The target is acylphosphatase from Synechococcus sp.

Target sequence: MSDRVRVHVWIRGRVQGVGFRAHTEAMALHAGVQGWVRNLRDGRVEAVFEGSPAAVEAMLRWCQQGSPGSVVEAIEQRSEPPEGLPTFEIRPTV

Starting nanobody, numbered sequentially along the chain: EVQLVESGGGLVQAGGSLRLSCVASGITDSHYAPAWYRQPPGNERDWVATIMLDPFVNADSVKGRFTVSRDNAKNTLYLQMNSLEPEDTATYYCWDMIVKIWGQGTLVTVSS

Folding the sequences together gives this model.
Amino acid sequence: MSDRVRVHVWIRGRVQGVGFRAHTEAMALHAGVQGWVRNLRDGRVEAVFEGSPAAVEAMLRWCQQGSPGSVVEAIEQRSEPPEGLPTFEIRPTV
Amino acid sequence: EVQLVESGGGLVQAGGSLRLSCVASGITDSHYAPAWYRQPPGNERDWVATIMLDPFVNADSVKGRFTVSRDNAKNTLYLQMNSLEPEDTATYYCWDMIVKIWGQGTLVTVSS
Repeated sequence: MSDRVRVHVWIRGRVQGVGFRAHTEAMALHAGVQGWVRNLRDGRVEAVFEGSPAAVEAMLRWCQQGSPGSVVEAIEQRSEPPEGLPTFEIRPTV
Repeated sequence: EVQLVESGGGLVQAGGSLRLSCVASGITDSHYAPAWYRQPPGNERDWVATIMLDPFVNADSVKGRFTVSRDNAKNTLYLQMNSLEPEDTATYYCWDMIVKIWGQGTLVTVSS
């Protein structure tokens, strides 16, 4: 019986145009995390990670470093009730 | 110790194609090299493409022209480059996001 957690993040910095969303999806697939990631028109990256506590924690640690060429200045995060997301996807910019 | 070795670079005419390879060796534990970067002479190393289902999430300058694939049995990441342009001239690198290492790079020169 595995616990499932959901963490919603907003990431500020030089995080767009540097492969951040693509690497987030790659890491999520590698770690077995469901959710989504998208760019925001204000320059941030928004993501949701659902999965085991350990897998979600790994995603959060990765987001603090980001992809090569990115600069992560701040991460706001909120815990949310899991939604039961089936996959990980990149969503359209909003 | 994990090592990444890129190959397949060379001189190609504009409009041509090349396929690059990145072979991982010395694997002991977890490793994952999902992405290609490139460094034009005298410039920063920029992200090019990452393995994913939709190649149109790749860098704007290469969207629709470059495709990443992987052969897990050979621990090899590929970059298929089509419709090459002189601005694609650069040293191409793969990057392992788990152990955070680069390969030595392979030079691609696109002549006009």

Every structure described here, and every gain, loss or lack of change in binding, is computed rather than measured.

The first mutant has leucine in place of Ser30, a residue in the binder's CDR1 loop that only grazes the target's His30. The predicted effect on binding, judged against the starting design, is a large reduction. The mutant cannot be placed reliably on the target, so no contacts are available to explain the loss. Serine stays.

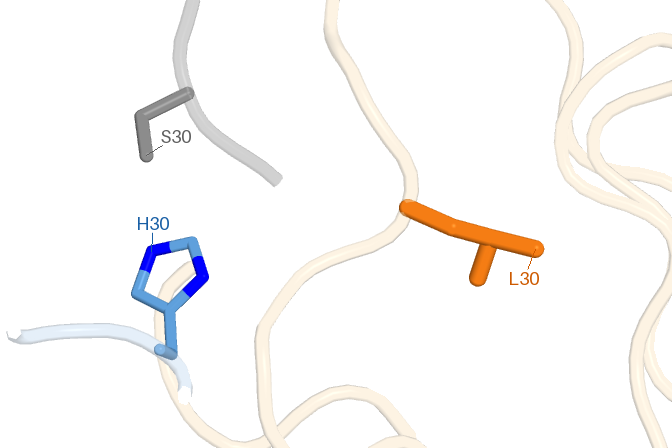
Leucine in place of Ser30, overlaid on the earlier pose beside target His30, with the old side chain gray, the new one orange and the target blue. The close-ups each come from a single predicted structure, whose polar contacts are dashed; some don't hold up in repeat predictions, and the text doesn't count them.

Aspartate in place of Tyr32 alters a CDR1 residue that rests against the target's Ala26 and His30. With this mutation, predicted binding falls steeply, and the starting design is retained. No dependable model of the complex emerges. A short, charged side chain is probably a poor substitute for a broad ring lying against a helix.

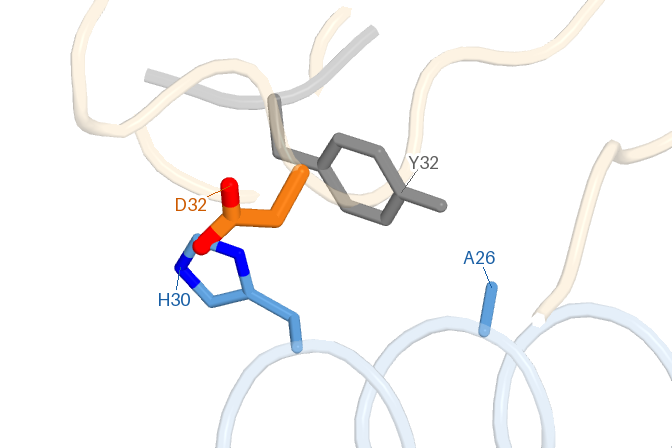
Aspartate in place of Tyr32, overlaid on the earlier pose with target Ala26 and His30.

In CDR2, alanine in place of Met52 shortens a side chain that touches the target's Ala22 and Ile90. Modelled binding improves, and this mutant becomes the best design so far. Ala52 lies against target Glu25, while binder Leu53 gains contact with target Leu29 and binder Met97 with target Ala26. The smaller residue may let neighbouring loops settle against the helix, outweighing the loss of a hydrogen bond from binder Tyr37 to target His23.

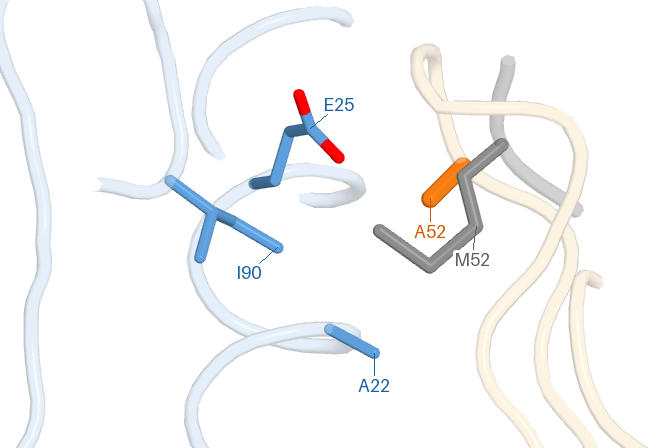
Alanine in place of Met52, with target Ala22, Glu25 and Ile90.

The binder's Thr50, also in CDR2, touches the target's Ala22 and His23 and forms a hydrogen bond with the latter. Leucine in place of Thr50 sends computed binding down relative to the best design so far, and is set aside. Leucine touches the same residues and reaches target Ala26, but its side chain cannot make hydrogen bonds. Binder Tyr37 regains its bond to target His23 while losing one to the backbone of target Pro68. Extra hydrocarbon apparently does not compensate for a small, well-placed hydroxyl.

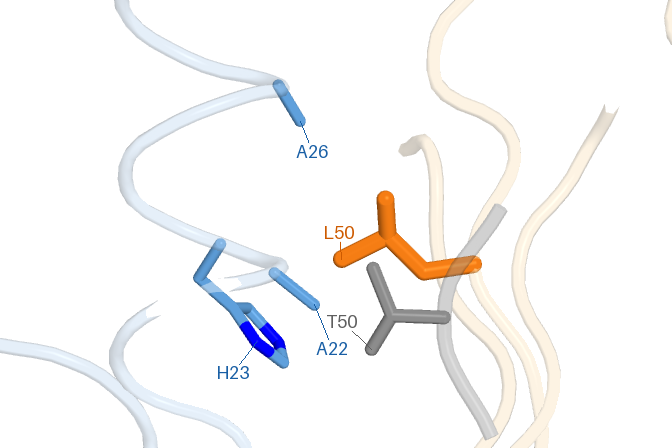
Leucine in place of Thr50, with target Ala22, His23 and Ala26.

Tyrosine in place of Pro34 changes a CDR1 residue that meets the target's Ala26. Predicted affinity stays about where it was, and proline is kept. The tyrosine finds no lasting partner, and binder Ser30, Tyr32 and Ala35 lose contacts. In exchange, binder Tyr37 forms a hydrogen bond to target His23 and binder Ala52 meets target Ala26, so the gains and losses may cancel.

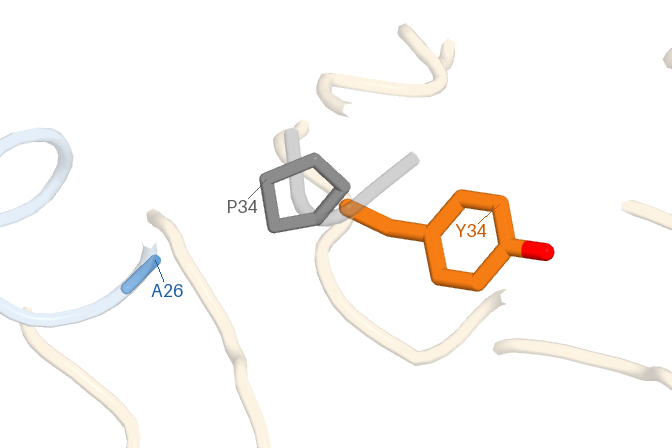
Tyrosine in place of Pro34, with target Ala26.

In the best design so far, Ser30 makes a hydrogen bond to the target's His30. When isoleucine is put in place of Ser30, expected affinity falls, and the mutation is dropped. Isoleucine makes no persistent contact. The binder's Tyr32 and Pro34 also part from target Ala26, and its Ala35 from target His23, which suggests that a bulkier, nonpolar residue here unsettles much of CDR1.

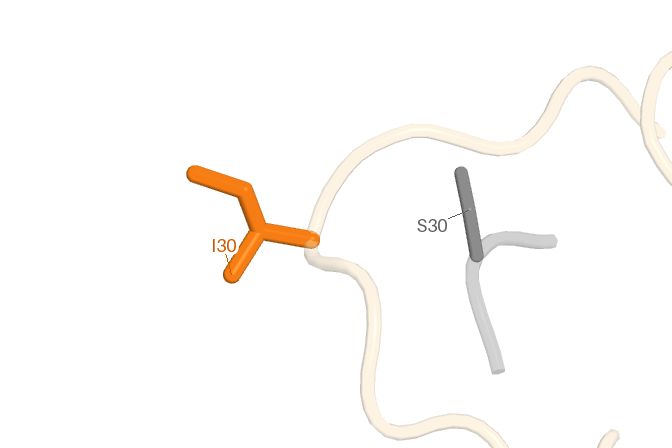
Isoleucine in place of Ser30, with the earlier binder overlaid on the new pose.

Glutamate in place of Leu53 puts a charge on a CDR2 residue that touches the target's Glu25 and Leu29 and bonds to Glu25 through its backbone. The predicted effect on binding is roughly neutral, and leucine remains. The glutamate still lies against Leu29, though it brings its negative charge close to Glu25. Its methylene groups may preserve enough packing to make that repulsion tolerable.

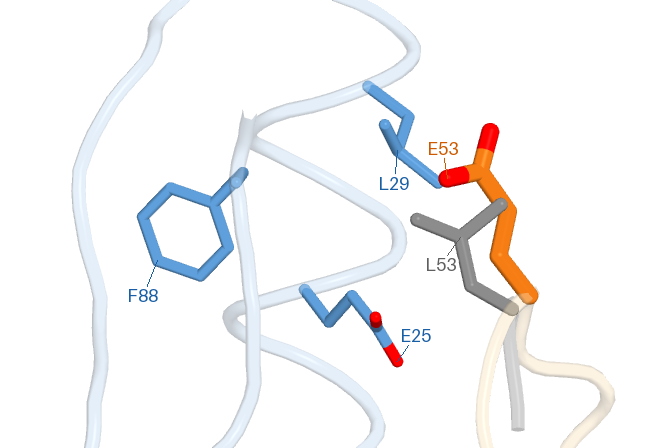
Glutamate in place of Leu53, with target Glu25, Leu29 and Phe88.

The binder's neighbouring Asp54 makes only glancing contact with the target's Glu25. With serine in place of Asp54, modelled binding stays about level, so the mutation is not adopted. Serine removes a negative charge and donates a hydrogen bond to Glu25. Both changes look helpful, and the contacts do not explain why they bring no clear gain.

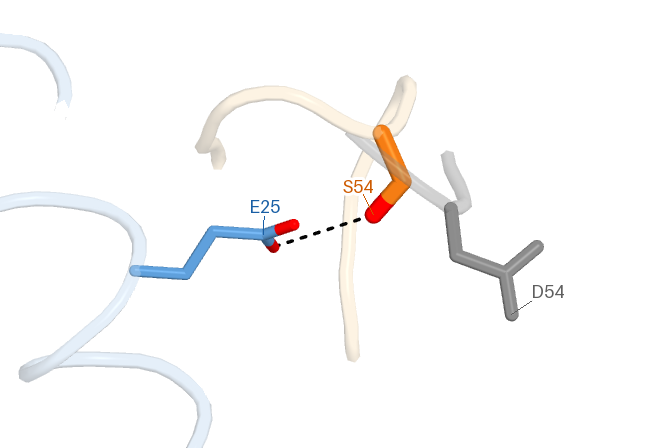
Serine in place of Asp54, with target Glu25.

Phenylalanine in place of Ser30 exchanges the binder hydroxyl that bonds to target His30 for an aromatic ring. Computed binding deteriorates against the best design so far, and serine again stays. The ring finds no stable contact, and binder Tyr32, Pro34 and Ala35 lose the same packing as with isoleucine. Taken together, leucine, isoleucine and phenylalanine suggest that this position accommodates hydrophobic bulk poorly, whatever its shape.

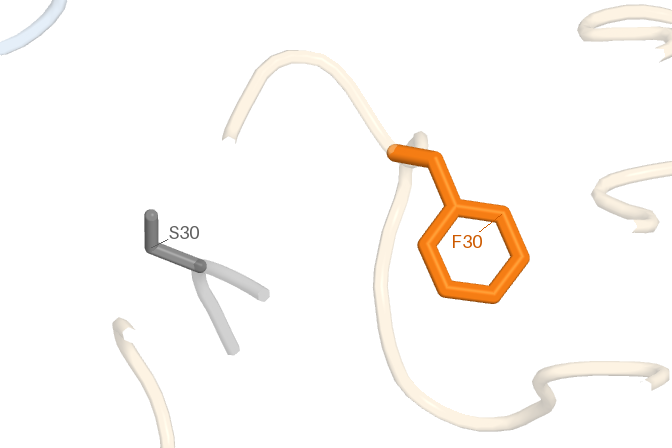
Phenylalanine in place of Ser30, with the earlier binder overlaid on the new pose.

Methionine in place of Asp54 lengthens and neutralizes the binder side chain that skims target Glu25. Predicted binding is down, and aspartate is retained. Methionine brushes the target's Glu25, Glu89 and Ile90 without settling on any of them. Since serine is tolerated, loss of the charge is an unlikely cause. More plausibly, a long nonpolar chain is ill suited to this partly acidic surface.

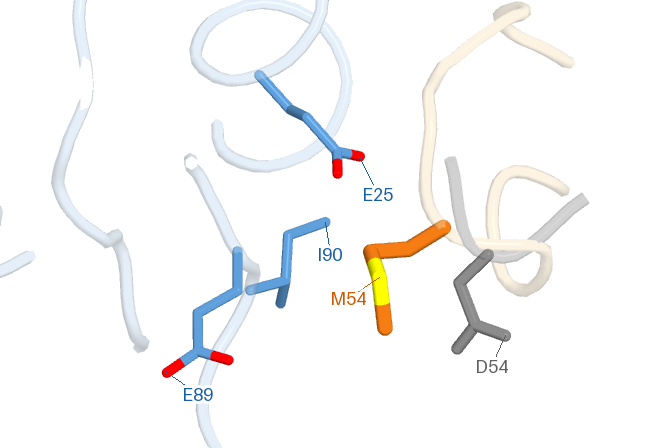
Methionine in place of Asp54, with target Glu25, Glu89 and Ile90.

In CDR3, Lys100 forms a hydrogen bond with the target's Gln65. With arginine in place of Lys100, predicted affinity rises, and the mutation joins Ala52 in the best design so far. Arginine lies along Gln65 and bonds to the backbone of target Gly66, where a helix gives way to a loop. The charge is unchanged, so the benefit probably comes from the reach and flat shape of the guanidinium group, which can pack and donate hydrogen bonds at once.

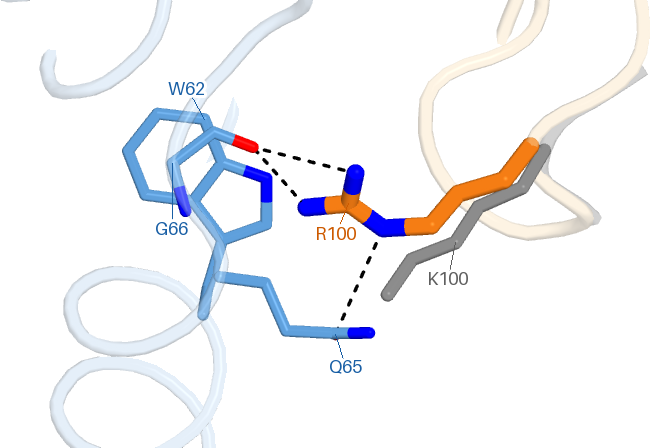
Arginine in place of Lys100, with target Trp62, Gln65 and Gly66.

Val57 in CDR2 now rests on the target's Ala22. When the binder receives asparagine in place of Val57, computed affinity rises, and this mutation is also carried forward. Asparagine itself holds no consistent contact. Instead, binder Ala52 meets target Ala22 and binder Phe56 meets target Arg21, while binder Leu53 leaves target Leu29. The gain may be indirect, arising from a change in how the loop sits.

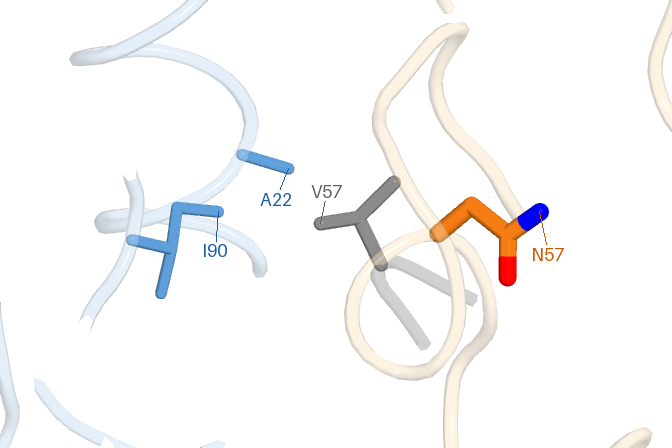
Asparagine in place of Val57, with target Ala22 and Ile90.

Leucine in place of Ile98 moves the branch point of a CDR3 side chain that contacts the target's Met27 and His30. The modelled effect on binding is a reduction, so isoleucine stays. Leucine touches the same residues, but binder Ser30 loses its hydrogen bond to target His30, and binder Met97 parts from target Ala26. Even an isomer, it seems, can disturb the fit of its neighbours.

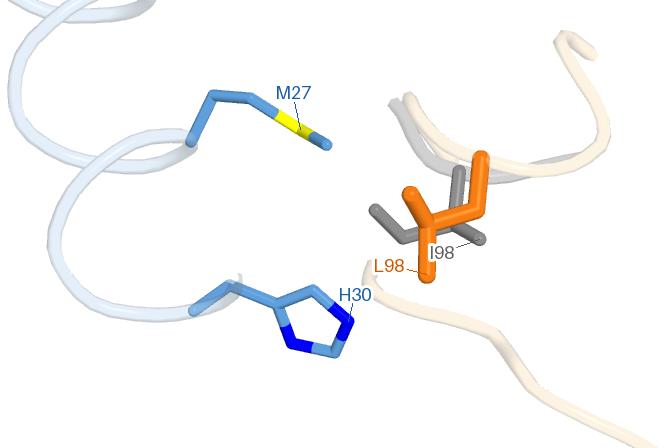
Leucine in place of Ile98, with target Met27 and His30.

Trp95 in CDR3 lies against the target's His23 and Pro68. With methionine in place of Trp95, predicted binding falls sharply, and the mutant is discarded. Methionine keeps the contact with Pro68 but not with His23, which also loses its packing with binder Ala35 and Tyr37. Elsewhere, binder Asp54 comes near the like charge of target Glu25. The broad, rigid indole probably supports the arrangement around His23 in a way that a flexible chain cannot.

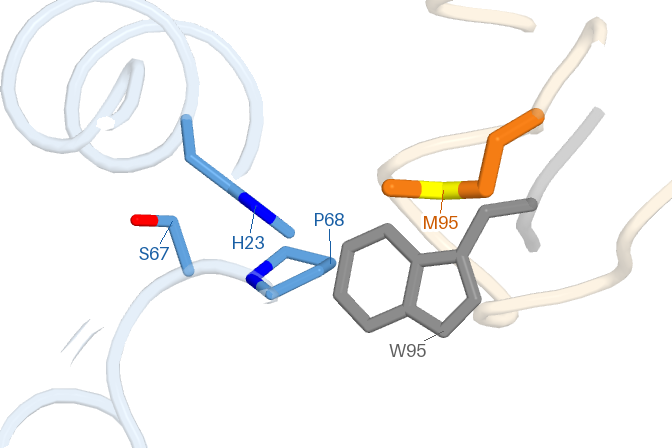
Methionine in place of Trp95, with target His23, Ser67 and Pro68.

Phenylalanine in place of Thr50 enlarges the binder residue that touches target Ala22 and bonds to target His23. Expected binding weakens relative to the best design so far, which is kept. The binder shifts on the target, and the ring meets the target's Val18, Gly19 and His23 without replacing threonine's hydrogen bond. As with leucine, binder Ala35 loses its contact with His23, suggesting that there is little spare room here.

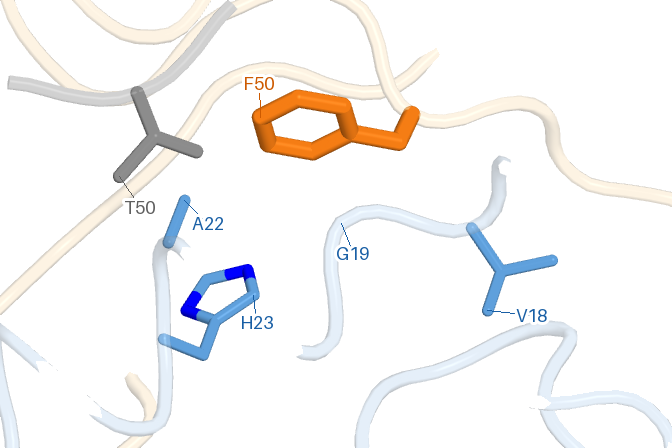
Phenylalanine in place of Thr50, with the earlier binder overlaid on the new pose beside target Val18, Gly19, Ala22 and His23.

Aspartate in place of Thr50 presents the same target residues, Ala22 and His23, with a charged side chain close to threonine in size. Computed binding is far down, and threonine remains. The complex is too uncertain for contacts to be assigned. Burying a carboxylate is probably costly, and the substitutions at this position together point to a need for a small, uncharged group that can form a hydrogen bond.

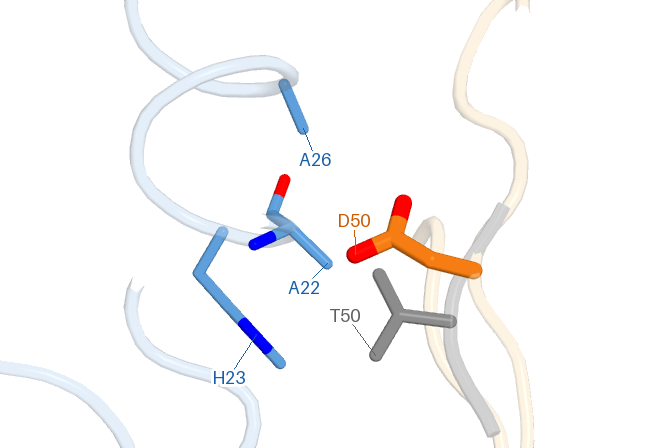
Aspartate in place of Thr50, with target Ala22, His23 and Ala26.

Arginine in place of Trp95 puts a positive charge where the binder's indole meets target His23 and Pro68. Predicted affinity drops greatly, and tryptophan is kept. No convincing bound arrangement is found. Alongside the methionine result, this suggests that a long side chain is insufficient and that the histidine and proline rings favor a broad aromatic partner.

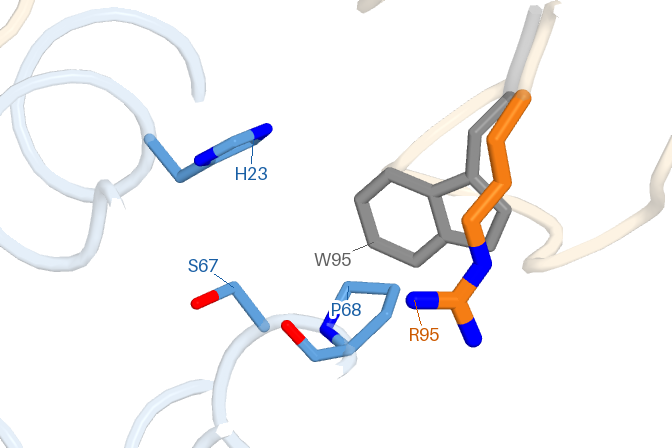
Arginine in place of Trp95, overlaid on the earlier pose with target His23, Ser67 and Pro68.

Pro55 in CDR2 has no sustained contact with the target. When arginine is put in place of Pro55, modelled affinity rises, making this mutant the best design so far. Arginine forms a salt bridge with target Glu25 and a hydrogen bond to the backbone of target Phe88, linking a helix to a nearby strand. These bonds probably account for the gain, although removing proline may also relax the loop. Binder Ala52 moves from target Ala22 to Glu25 and Ala26, and binder Phe56 leaves target Arg21. Binder Ser30 loses its bond to target His30, so that bond appears dispensable.

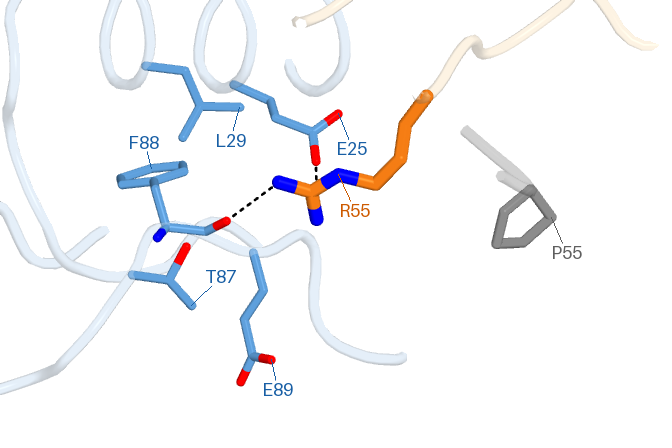
Arginine in place of Pro55, with the earlier binder overlaid on the new pose beside target Glu25, Leu29, Thr87, Phe88 and Glu89.

Leucine in place of His31 changes a CDR1 residue in marginal contact with the target's His30. The predicted effect on binding is a reduction, and histidine stays. Leucine does not engage the target. Binder Tyr32 gains contacts with target Leu29 and His30, but binder Ala35 leaves target His23, binder Thr50 leaves target Ala22, and binder Tyr37 loses its bond to the backbone of target Pro68. The mutant seems to trade central contacts for less valuable ones at the edge.

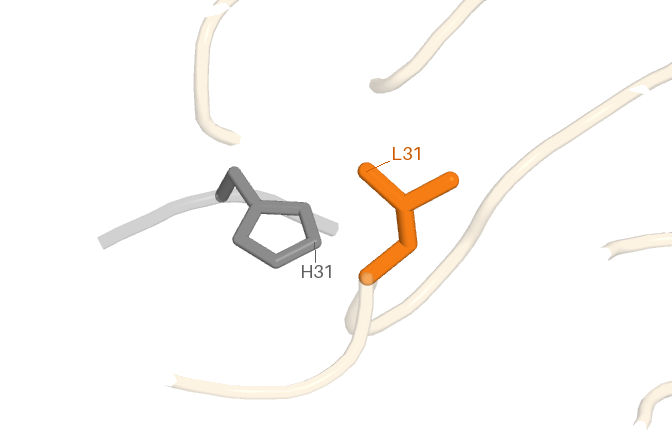
Leucine in place of His31, with the earlier binder overlaid on the new pose.

The best design overall carries alanine in place of Met52, arginine in place of Pro55, asparagine in place of Val57 and arginine in place of Lys100. It is predicted to bind far better than the starting nanobody, and its interface is modelled with confidence.

Final sequence: EVQLVESGGGLVQAGGSLRLSCVASGITDSHYAPAWYRQPPGNERDWVATIALDRFNNADSVKGRFTVSRDNAKNTLYLQMNSLEPEDTATYYCWDMIVRIWGQGTLVTVSS

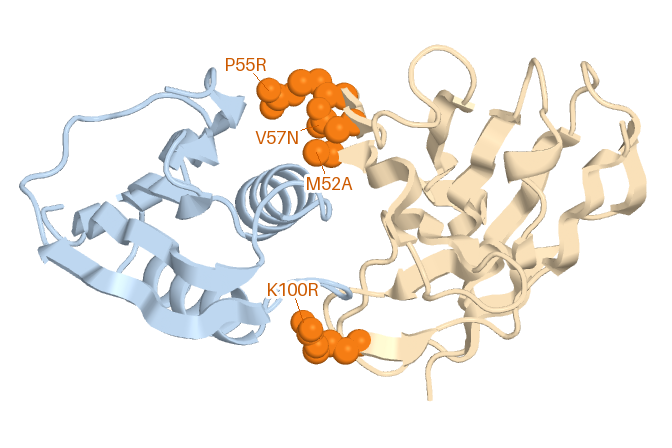
The final complex, with the target pale blue, the binder pale orange and the mutated side chains shown as orange spheres.

The predictions favor a binder that surrounds the target's His23 and Pro68 with aromatic rings and small, uncharged groups. Binder Trp95 and Tyr37 touch both residues, Thr50 supplies a hydrogen bond to His23, and Ala35, Trp47 and Trp102 complete the packing. Farther along the helix, binder Tyr32 covers target Ala26 and His30, while binder Met97 and Ile98 offer nonpolar surface to target Met27. At binder position 52, a small side chain is preferred to methionine.

Around this core, the models favor polar side chains that reach a partner. Binder Arg55 engages target Glu25 and the backbone of Phe88, and binder Arg100 engages target Gln65 and the backbone of Gly66. In the final complex, binder Asn57 also bonds to target Glu25 and touches Ala22.

The changes to avoid in the binder, by the same predictions, are loss of the aromatic ring at 32 or 95, added bulk or negative charge at 50, altered branching at 98, and large hydrophobic side chains at the peripheral positions 30, 31 and 54.